User: How can a small protein grip a site where exposed strand backbone and small hydrophobic side chains lie among charged residues? The target is the probable sulredoxin of Saccharolobus solfataricus, and the binder has 63 residues.

Target: VWKRTISAKALEKAKSAAVKVEDKVVFIANIKGTLYAMDAVCSHARCILDQLDEEKLTVKCYCHQALFDLRSGKMLEPPYVAPDAPKEKLGLKTYQIRDNGGWIEVDV

Starting binder: QSAREILERIIRELKRDFGVRSVRFLSVSYEDGEYTFLLLVDGRKNVATFFVEQDNFLYRPPN

The predicted pose of the binder on its target:
């Protein structure tokens, strides 16, 4: 179901942010005009993902430095406390996102 | 709702839903329907921007 989050202007200004949508916390970003949405809370530990690399399109968890691909949600690098973690099982969900009439909506 | 009530709500939601353990208030400003809260979250500076019209907030690290 599509849910309104914030205005497109607000996201453009912030570039990226975590926002609560219903009972989910979603990382949303506008990078060079392309919109992205992914779970904002790390799959390894309940820590917020907030370290965006807009050139590589990755988001890193500050707690244990797990690295996720923003486009696919795949875990690219495991948390440093668990270097042997099965990355294939620790990806995060991505969401469809759109600018609908000046409002950013996420399909949650 | 007052700035204090908004802040209390933001802190509660950060701890409950955003995986945050501690929050310390640093400052607040208001402009054009937006409250900007500078916070110390788990020892790091972060910003929460509350949009009055949307009755919701964004959470991001400062630039």
């Amino acid at each position: 179901v599509w849910k309104r989050t914030i205005s497109a202007k607000a996201l453009e200004k912030a570039k990226s942010a975590a926002v609560k949508v219903e009972d989910k916390v979603v990382f949303i970003a506008n990078i060079k005009g392309t919109l992205y949405a992914m779970d904002a809370v790390c799959s390894h530990a309940r820590c917020i993902l907030d370290q965006l690399d807009e050139e590589k399109l990755t988001v890193k968890c500050y707690c244990h430095q797990a690295l996720f691909d923003l486009r696919s949600g795949k875990m690219l690098e495991p948390p440093y406390v668990a270097p042997d973690a099965p990355k294939e099982k620790l990806g995060l969900k991505t969401y469809q996102i759109r600018d609908n009439g000046g409002w950013i909506e996420v399909d949650v | 709702q007052s700035a204090r009530e908004i802040l209390e709500r933001i802190i509660r939601e950060l701890k409950r839903d955003f995986g945050v353990r501690s929050v310390r208030f640093l400052s607040v400003s208001y402009e054009d329907g937006e409250y900007t809260f500078l916070l110390l979250v788990d020892g790091r500076k972060n910003v929460a921007t509350f949009f009055v019209e949307q009755d919701n907030f964004l959470y991001r690290p400062p630039n």

Expert: It must cover nonpolar surface while giving polar groups partners to replace water. Here binder strand 4 runs along target A18, while helix 1 and the following loop approach target K20. All structures and binding effects described here are computed predictions, not laboratory measurements.

User: What do the mutations R44->Y and Y59->L do?

Expert: Binder R44, on strand 3, forms a salt bridge with target D50 and touches target Y62; binder Y59, on strand 4, pairs backbones with target A18 and touches target I48. Predicted affinity is lower, and no reliable binding arrangement emerges. Losing the charge pair or the aromatic packing could be responsible.

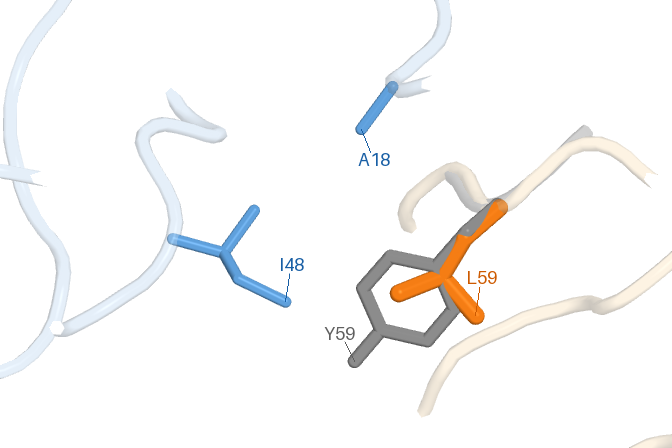
Y59->L near target A18 and I48, with the old side chain gray, the new one orange and target residues blue. In every panel, a dashed line is a polar contact in that particular model; only those that persist from model to model count as bonds in the text.

User: Back on the starting binder, what about L58->M and N63->Q?

Expert: L58, on strand 4, rests against target I6, A17 and V19; terminal N63 has no regular partner. Predicted affinity is higher, making this variant the current lead. M58 meets target I6, A14 and A17, and Q63 hydrogen-bonds to target S16. Flexible methionine may fit this patch better, though the new bond could also contribute.

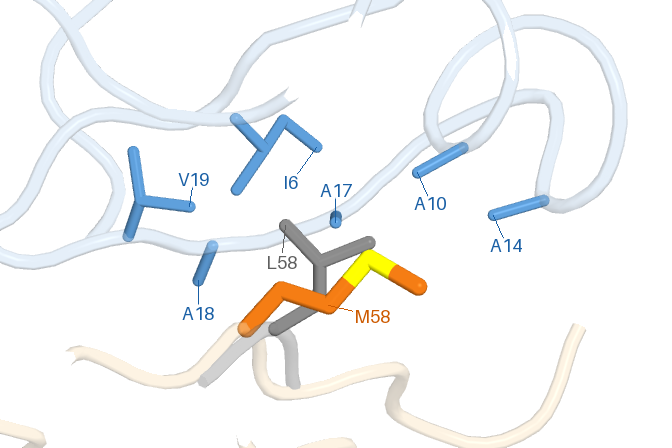
L58->M among target I6, A14, A17 and V19.

User: And E13->R with M58->W?

Expert: E13, on helix 1, grazes target K20, while M58 occupies that hydrophobic patch. This pair gives much lower predicted affinity and an uncertain placement. Tryptophan may be too bulky, or arginine may repel the lysine.

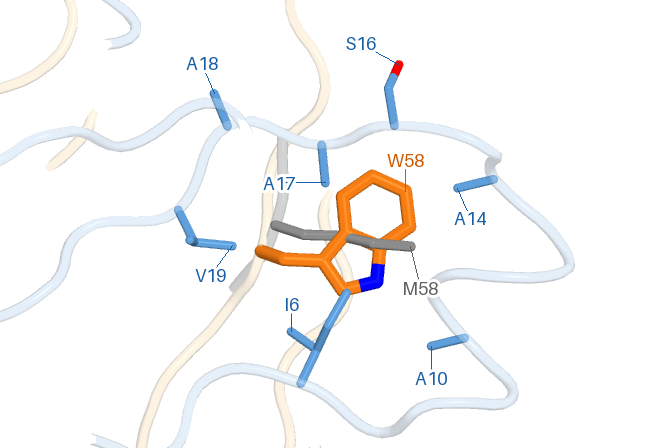
M58->W beside target I6, A14 and A17.

User: How does F18->Y with M58->L fare?

Expert: Binder loop residue F18 lies against target A18, V19, K20, V25 and I48, and M58 reaches target A14. Predicted affinity comes out lower. Y18 bonds to the target K20 backbone but leaves target A18 and V19, while L58 resumes its earlier contacts. Poorer packing at either position could explain it.

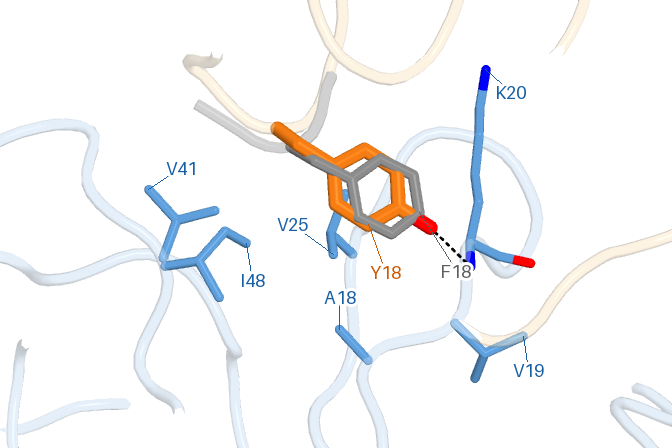
F18->Y near target K20, V25 and I48.

User: What happens with Q54->T and R60->H?

Expert: Q54, in a loop, touches target W103, and R60, on strand 4, touches target A14. Predicted affinity is much higher, and this becomes the current lead. T54 contacts target R4, T5 and W103, bonding to the T5 backbone; H60 covers target A14 and A17. Binder E53 gains a salt bridge with target R4, and binder F51 reaches target S7 and W103. Either shorter side chain may let the surfaces settle closer.

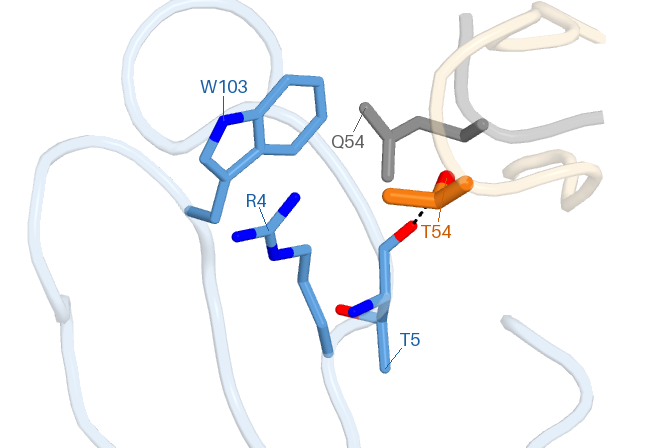
Q54->T beside target R4, T5 and W103.

User: What if that loop takes E53->W and T54->F?

Expert: E53 pairs with target R4, and T54 bonds to target T5. The variant has much lower predicted affinity. W53 touches target W103 and F54 touches target R4 and T5, but both polar links vanish, suggesting that aromatic bulk is a poor substitute here.

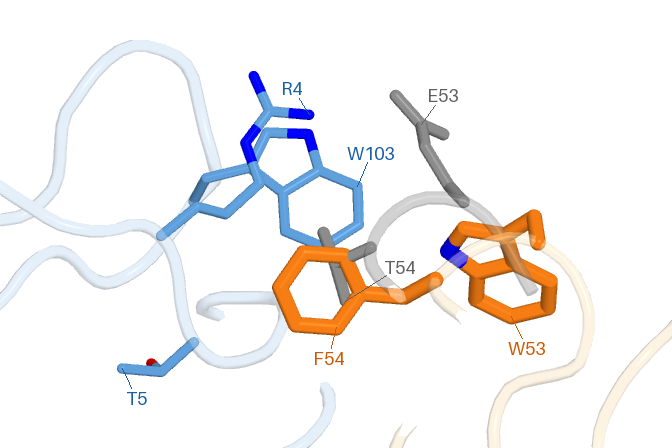
E53->W and T54->F near target R4, T5 and W103.

User: How about F18->M, F51->Y, E53->M and F57->I together?

Expert: F18 covers the patch around target V25; F51, on strand 3, covers target I6 and A10; E53 pairs with target R4; and F57 skims target V19 and its neighbors. Predicted affinity is much lower, with no dependable docking. Disturbed aromatic packing is plausible, but no single mutation can be blamed.

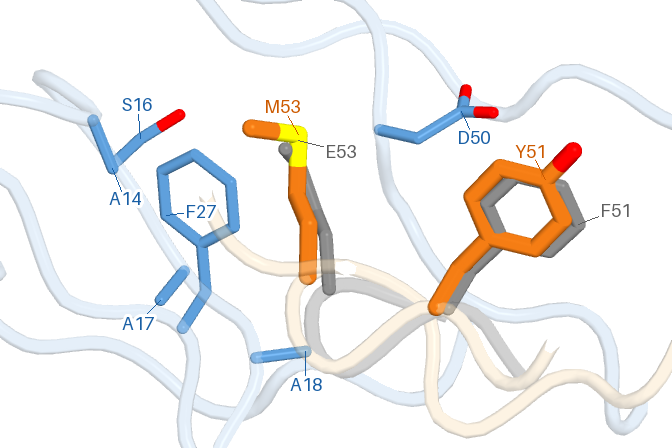
E53->M and F51->Y near target A14, F27 and D50, with the old binder laid onto the new pose.

User: And V52->P with N56->A?

Expert: V52, in a loop, has no lasting contact; N56, on strand 4, bonds to the target K20 backbone. Much lower predicted affinity follows, and the binding geometry is unresolved. Proline may distort the turn into strand 4, though this pair does not isolate it.

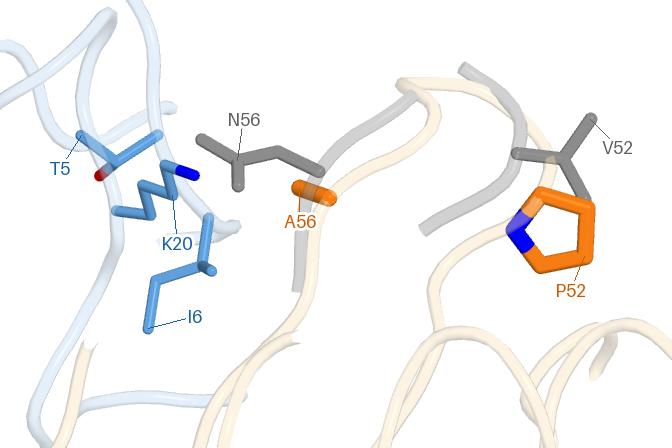
V52->P and N56->A near target T5, I6 and K20.

User: What does F18->Y do alongside N56->D?

Expert: Both original residues contact target K20, F18 through packing and N56 through a hydrogen bond. Predicted affinity is about the same. Y18 bonds to that lysine's backbone and keeps most of the packing, while D56 only brushes it, so one bond may offset the other. The current lead stays.

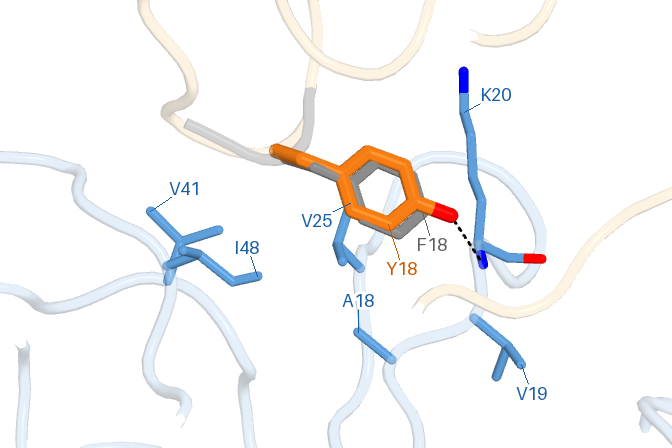
F18->Y among target A18, K20, V25 and I48.

User: What about D17->F and R21->Y?

Expert: D17, on helix 1, forms a salt bridge with target K20; loop residue R21 has no partner. Predicted affinity is lower. F17 touches target K20 and D23, and Y21 stays unengaged. The lost charge pair probably matters, even though binder E13 now pairs with the lysine.

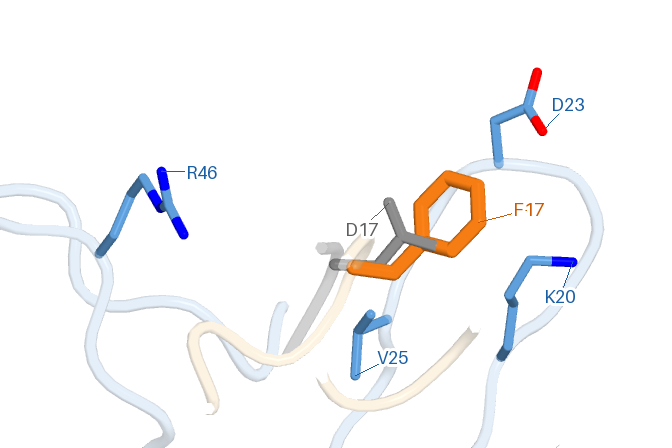
D17->F near target K20, D23 and R46.

User: How do T54->N and Y59->F compare?

Expert: T54 bonds to target T5, and Y59 to target A18. Here predicted affinity is much lower. Both bonds survive, though N54 packs less against target T5. Binder F51 and E53 lose contacts too, but the variant with D56 lost those without penalty, so the contacts leave this drop largely unexplained.

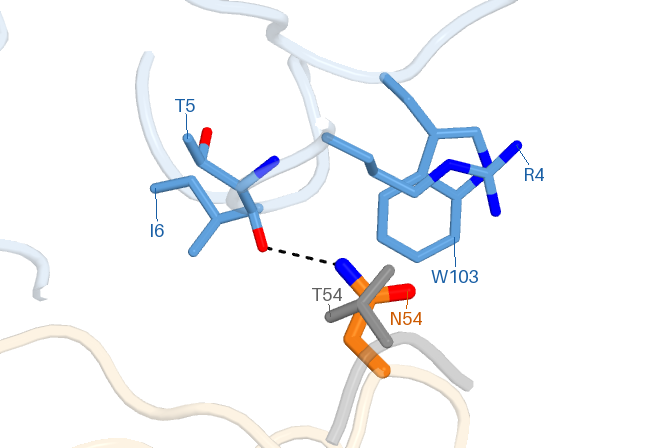
T54->N beside target R4, T5 and W103.

User: And E31->K with A48->V?

Expert: Neither E31, on strand 1, nor A48, on strand 3, consistently touches the target. The result is lower predicted affinity. Their replacements make no steady contact either, but binder R44 loses target D50 and Y62, suggesting an indirect shift.

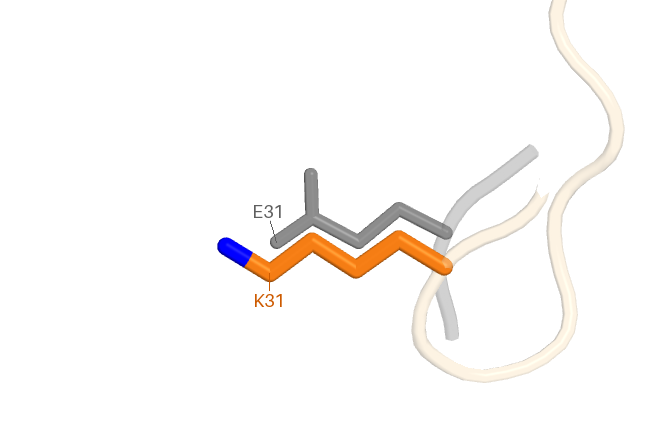
E31->K, with no target residue close enough to draw.

User: What comes of F18->Y with G19->W?

Expert: F18 sits on its hydrophobic patch, and neighboring G19 skims target R46, C47 and I48. Predicted affinity hardly changes, so neither mutation is kept. Y18 again bonds to target K20, and W19 reaches target V41 and R46. Losses elsewhere, including binder Y59 against target I48, may cancel those gains.

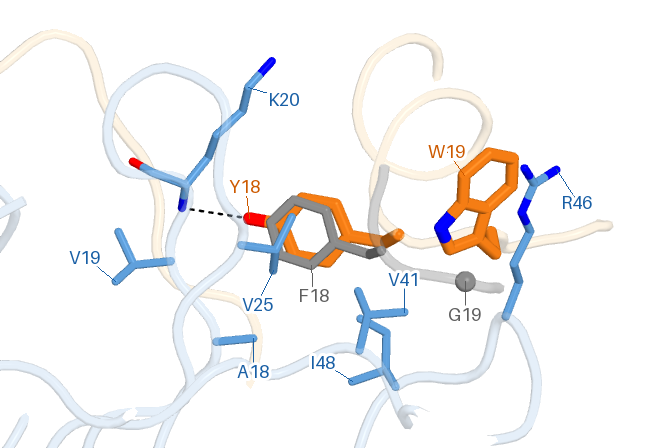
F18->Y and G19->W near target K20, V41, R46 and I48.

User: What about K15->L, T36->D, N56->A and P61->R?

Expert: K15, on helix 1, and T36, on strand 2, lack partners; N56 bonds to target K20, and loop residue P61 grazes target S16. Predicted affinity is higher, and this variant becomes the current lead. Among the replacements, only R61 even brushes the target, at D50. However, binder G19 now pairs backbones with target I48, binder V20 leans on that isoleucine, and binder E13 meets target K20. The benefit may come from repositioning, with no one mutation clearly responsible.

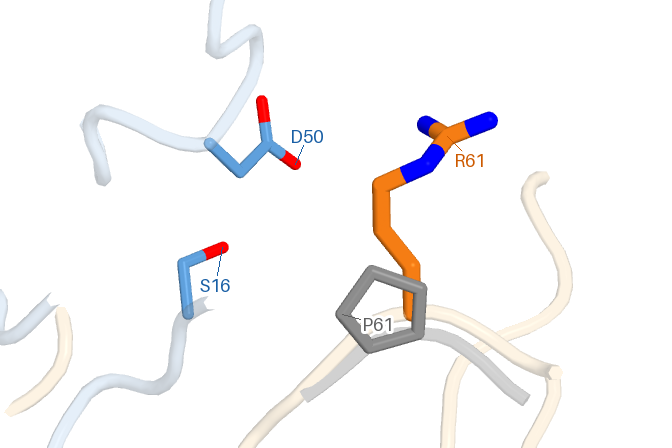
P61->R near target S16 and D50.

User: How does D17->Y with R44->N turn out?

Expert: D17 and R44 form salt bridges with target K20 and D50, respectively. Predicted affinity is much lower. Y17 merely rests on the lysine, and N44 disengages. Binder E13 and R61 take over the charge pairs, so the location of these bridges seems to matter.

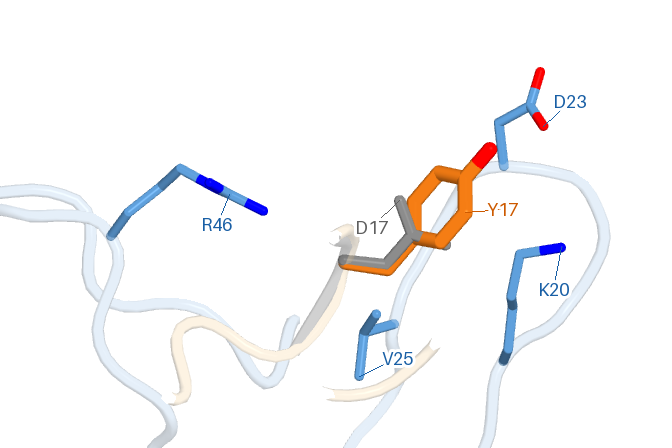
D17->Y beside target K20, D23 and R46.

User: And H60->I with R61->I?

Expert: H60 covers target A14 and A17, while R61 lightly contacts target D50. The pair yields much lower predicted affinity and no trustworthy placement. Adjacent branched, nonpolar side chains may fit poorly where strand 4 ends.

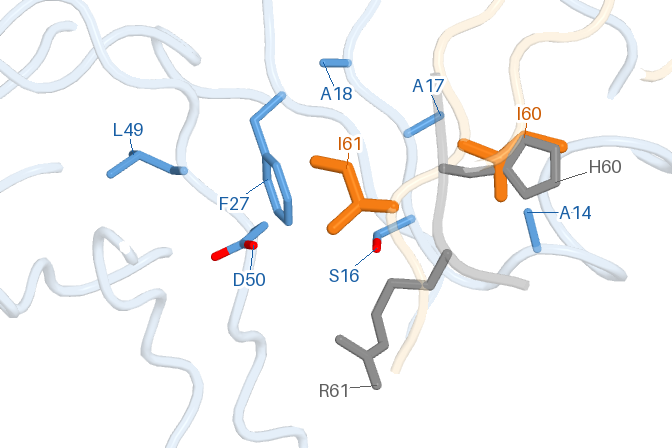
H60->I and R61->I near target A14, A17 and D50.

User: What do E31->R, F50->Y, V52->P and Y59->E do?

Expert: Of these, only Y59 steadily engages the target, at A18 and I48. Predicted affinity ends up much lower. E59 retains the backbone bond but loses the packing, R31 approaches the like-charged target K13, and Y50 and P52 remain unengaged. Lost ring contacts, repulsion or proline strain could each contribute.

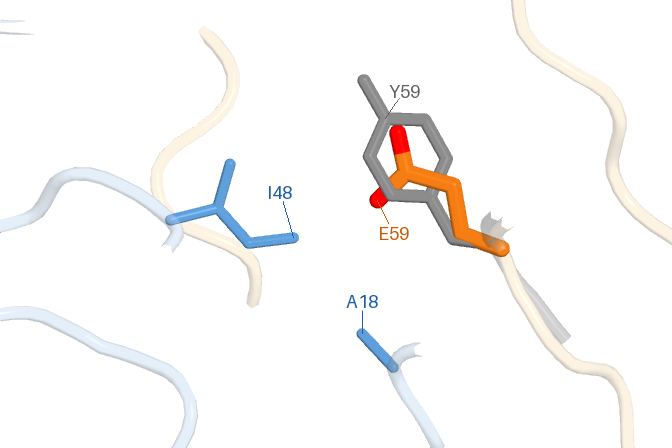
Y59->E beside target A18 and I48.

User: How about V41->T, N46->R, A56->N and R61->N?

Expert: Binder V41, on strand 2, and A56 lack partners; binder N46, on strand 3, and R61 graze target D50. Predicted affinity is essentially level, leaving the current lead in place. R46 pairs with target D50 and N56 bonds to target K20, while T41 and N61 add little contact. Binder G19 and V20 lose target I48, perhaps balancing the gains.

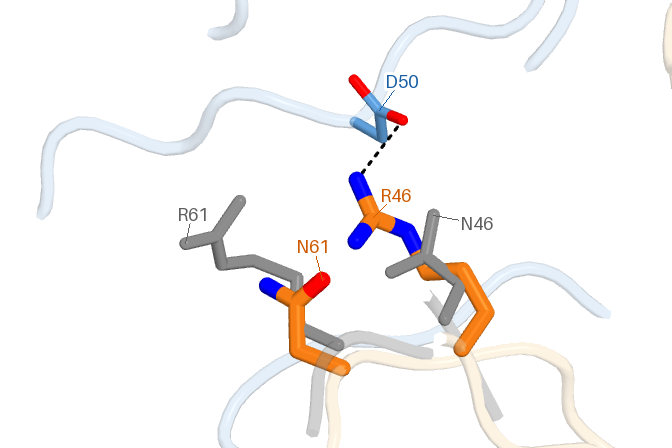
N46->R and R61->N near target D50.

User: Which design is best overall, and what does this target want?

Expert: The best carries K15->L, T36->D, Q54->T, N56->A, L58->M, R60->H, P61->R and N63->Q, with much higher predicted affinity than the start.

Final binder: QSAREILERIIRELLRDFGVRSVRFLSVSYEDGEYDFLLLVDGRKNVATFFVETDAFMYHRPQ

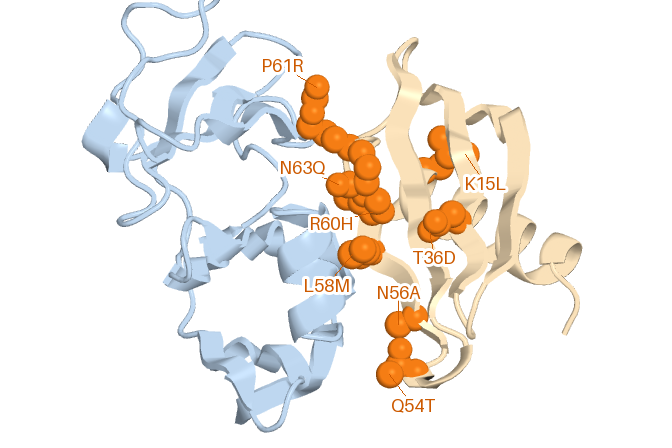
The final complex, with the target pale blue, the binder pale orange and side chains that differ from the start as orange spheres.

The predictions favor a hydrophobic center: binder F18 against target V19, V25 and I48, with binder F51 and flexible M58 around target I6 and A10. Backbone bonds join binder Y59 to target A18 and binder G19 to target I48. At the edges, they favor an acidic side chain at binder position 17 for target K20 and a basic one at binder position 44 for target D50. Small, polar T54 and compact H60 are favored as a pair on the binder, while its N56 hydrogen bond appears dispensable.

They disfavor removing those salt bridges, placing large aromatics at binder positions 53, 54 or 58, putting proline at 52, or replacing Y59. Because every variant combines mutations, these preferences remain inferences, and added contacts alone do not ensure higher predicted affinity.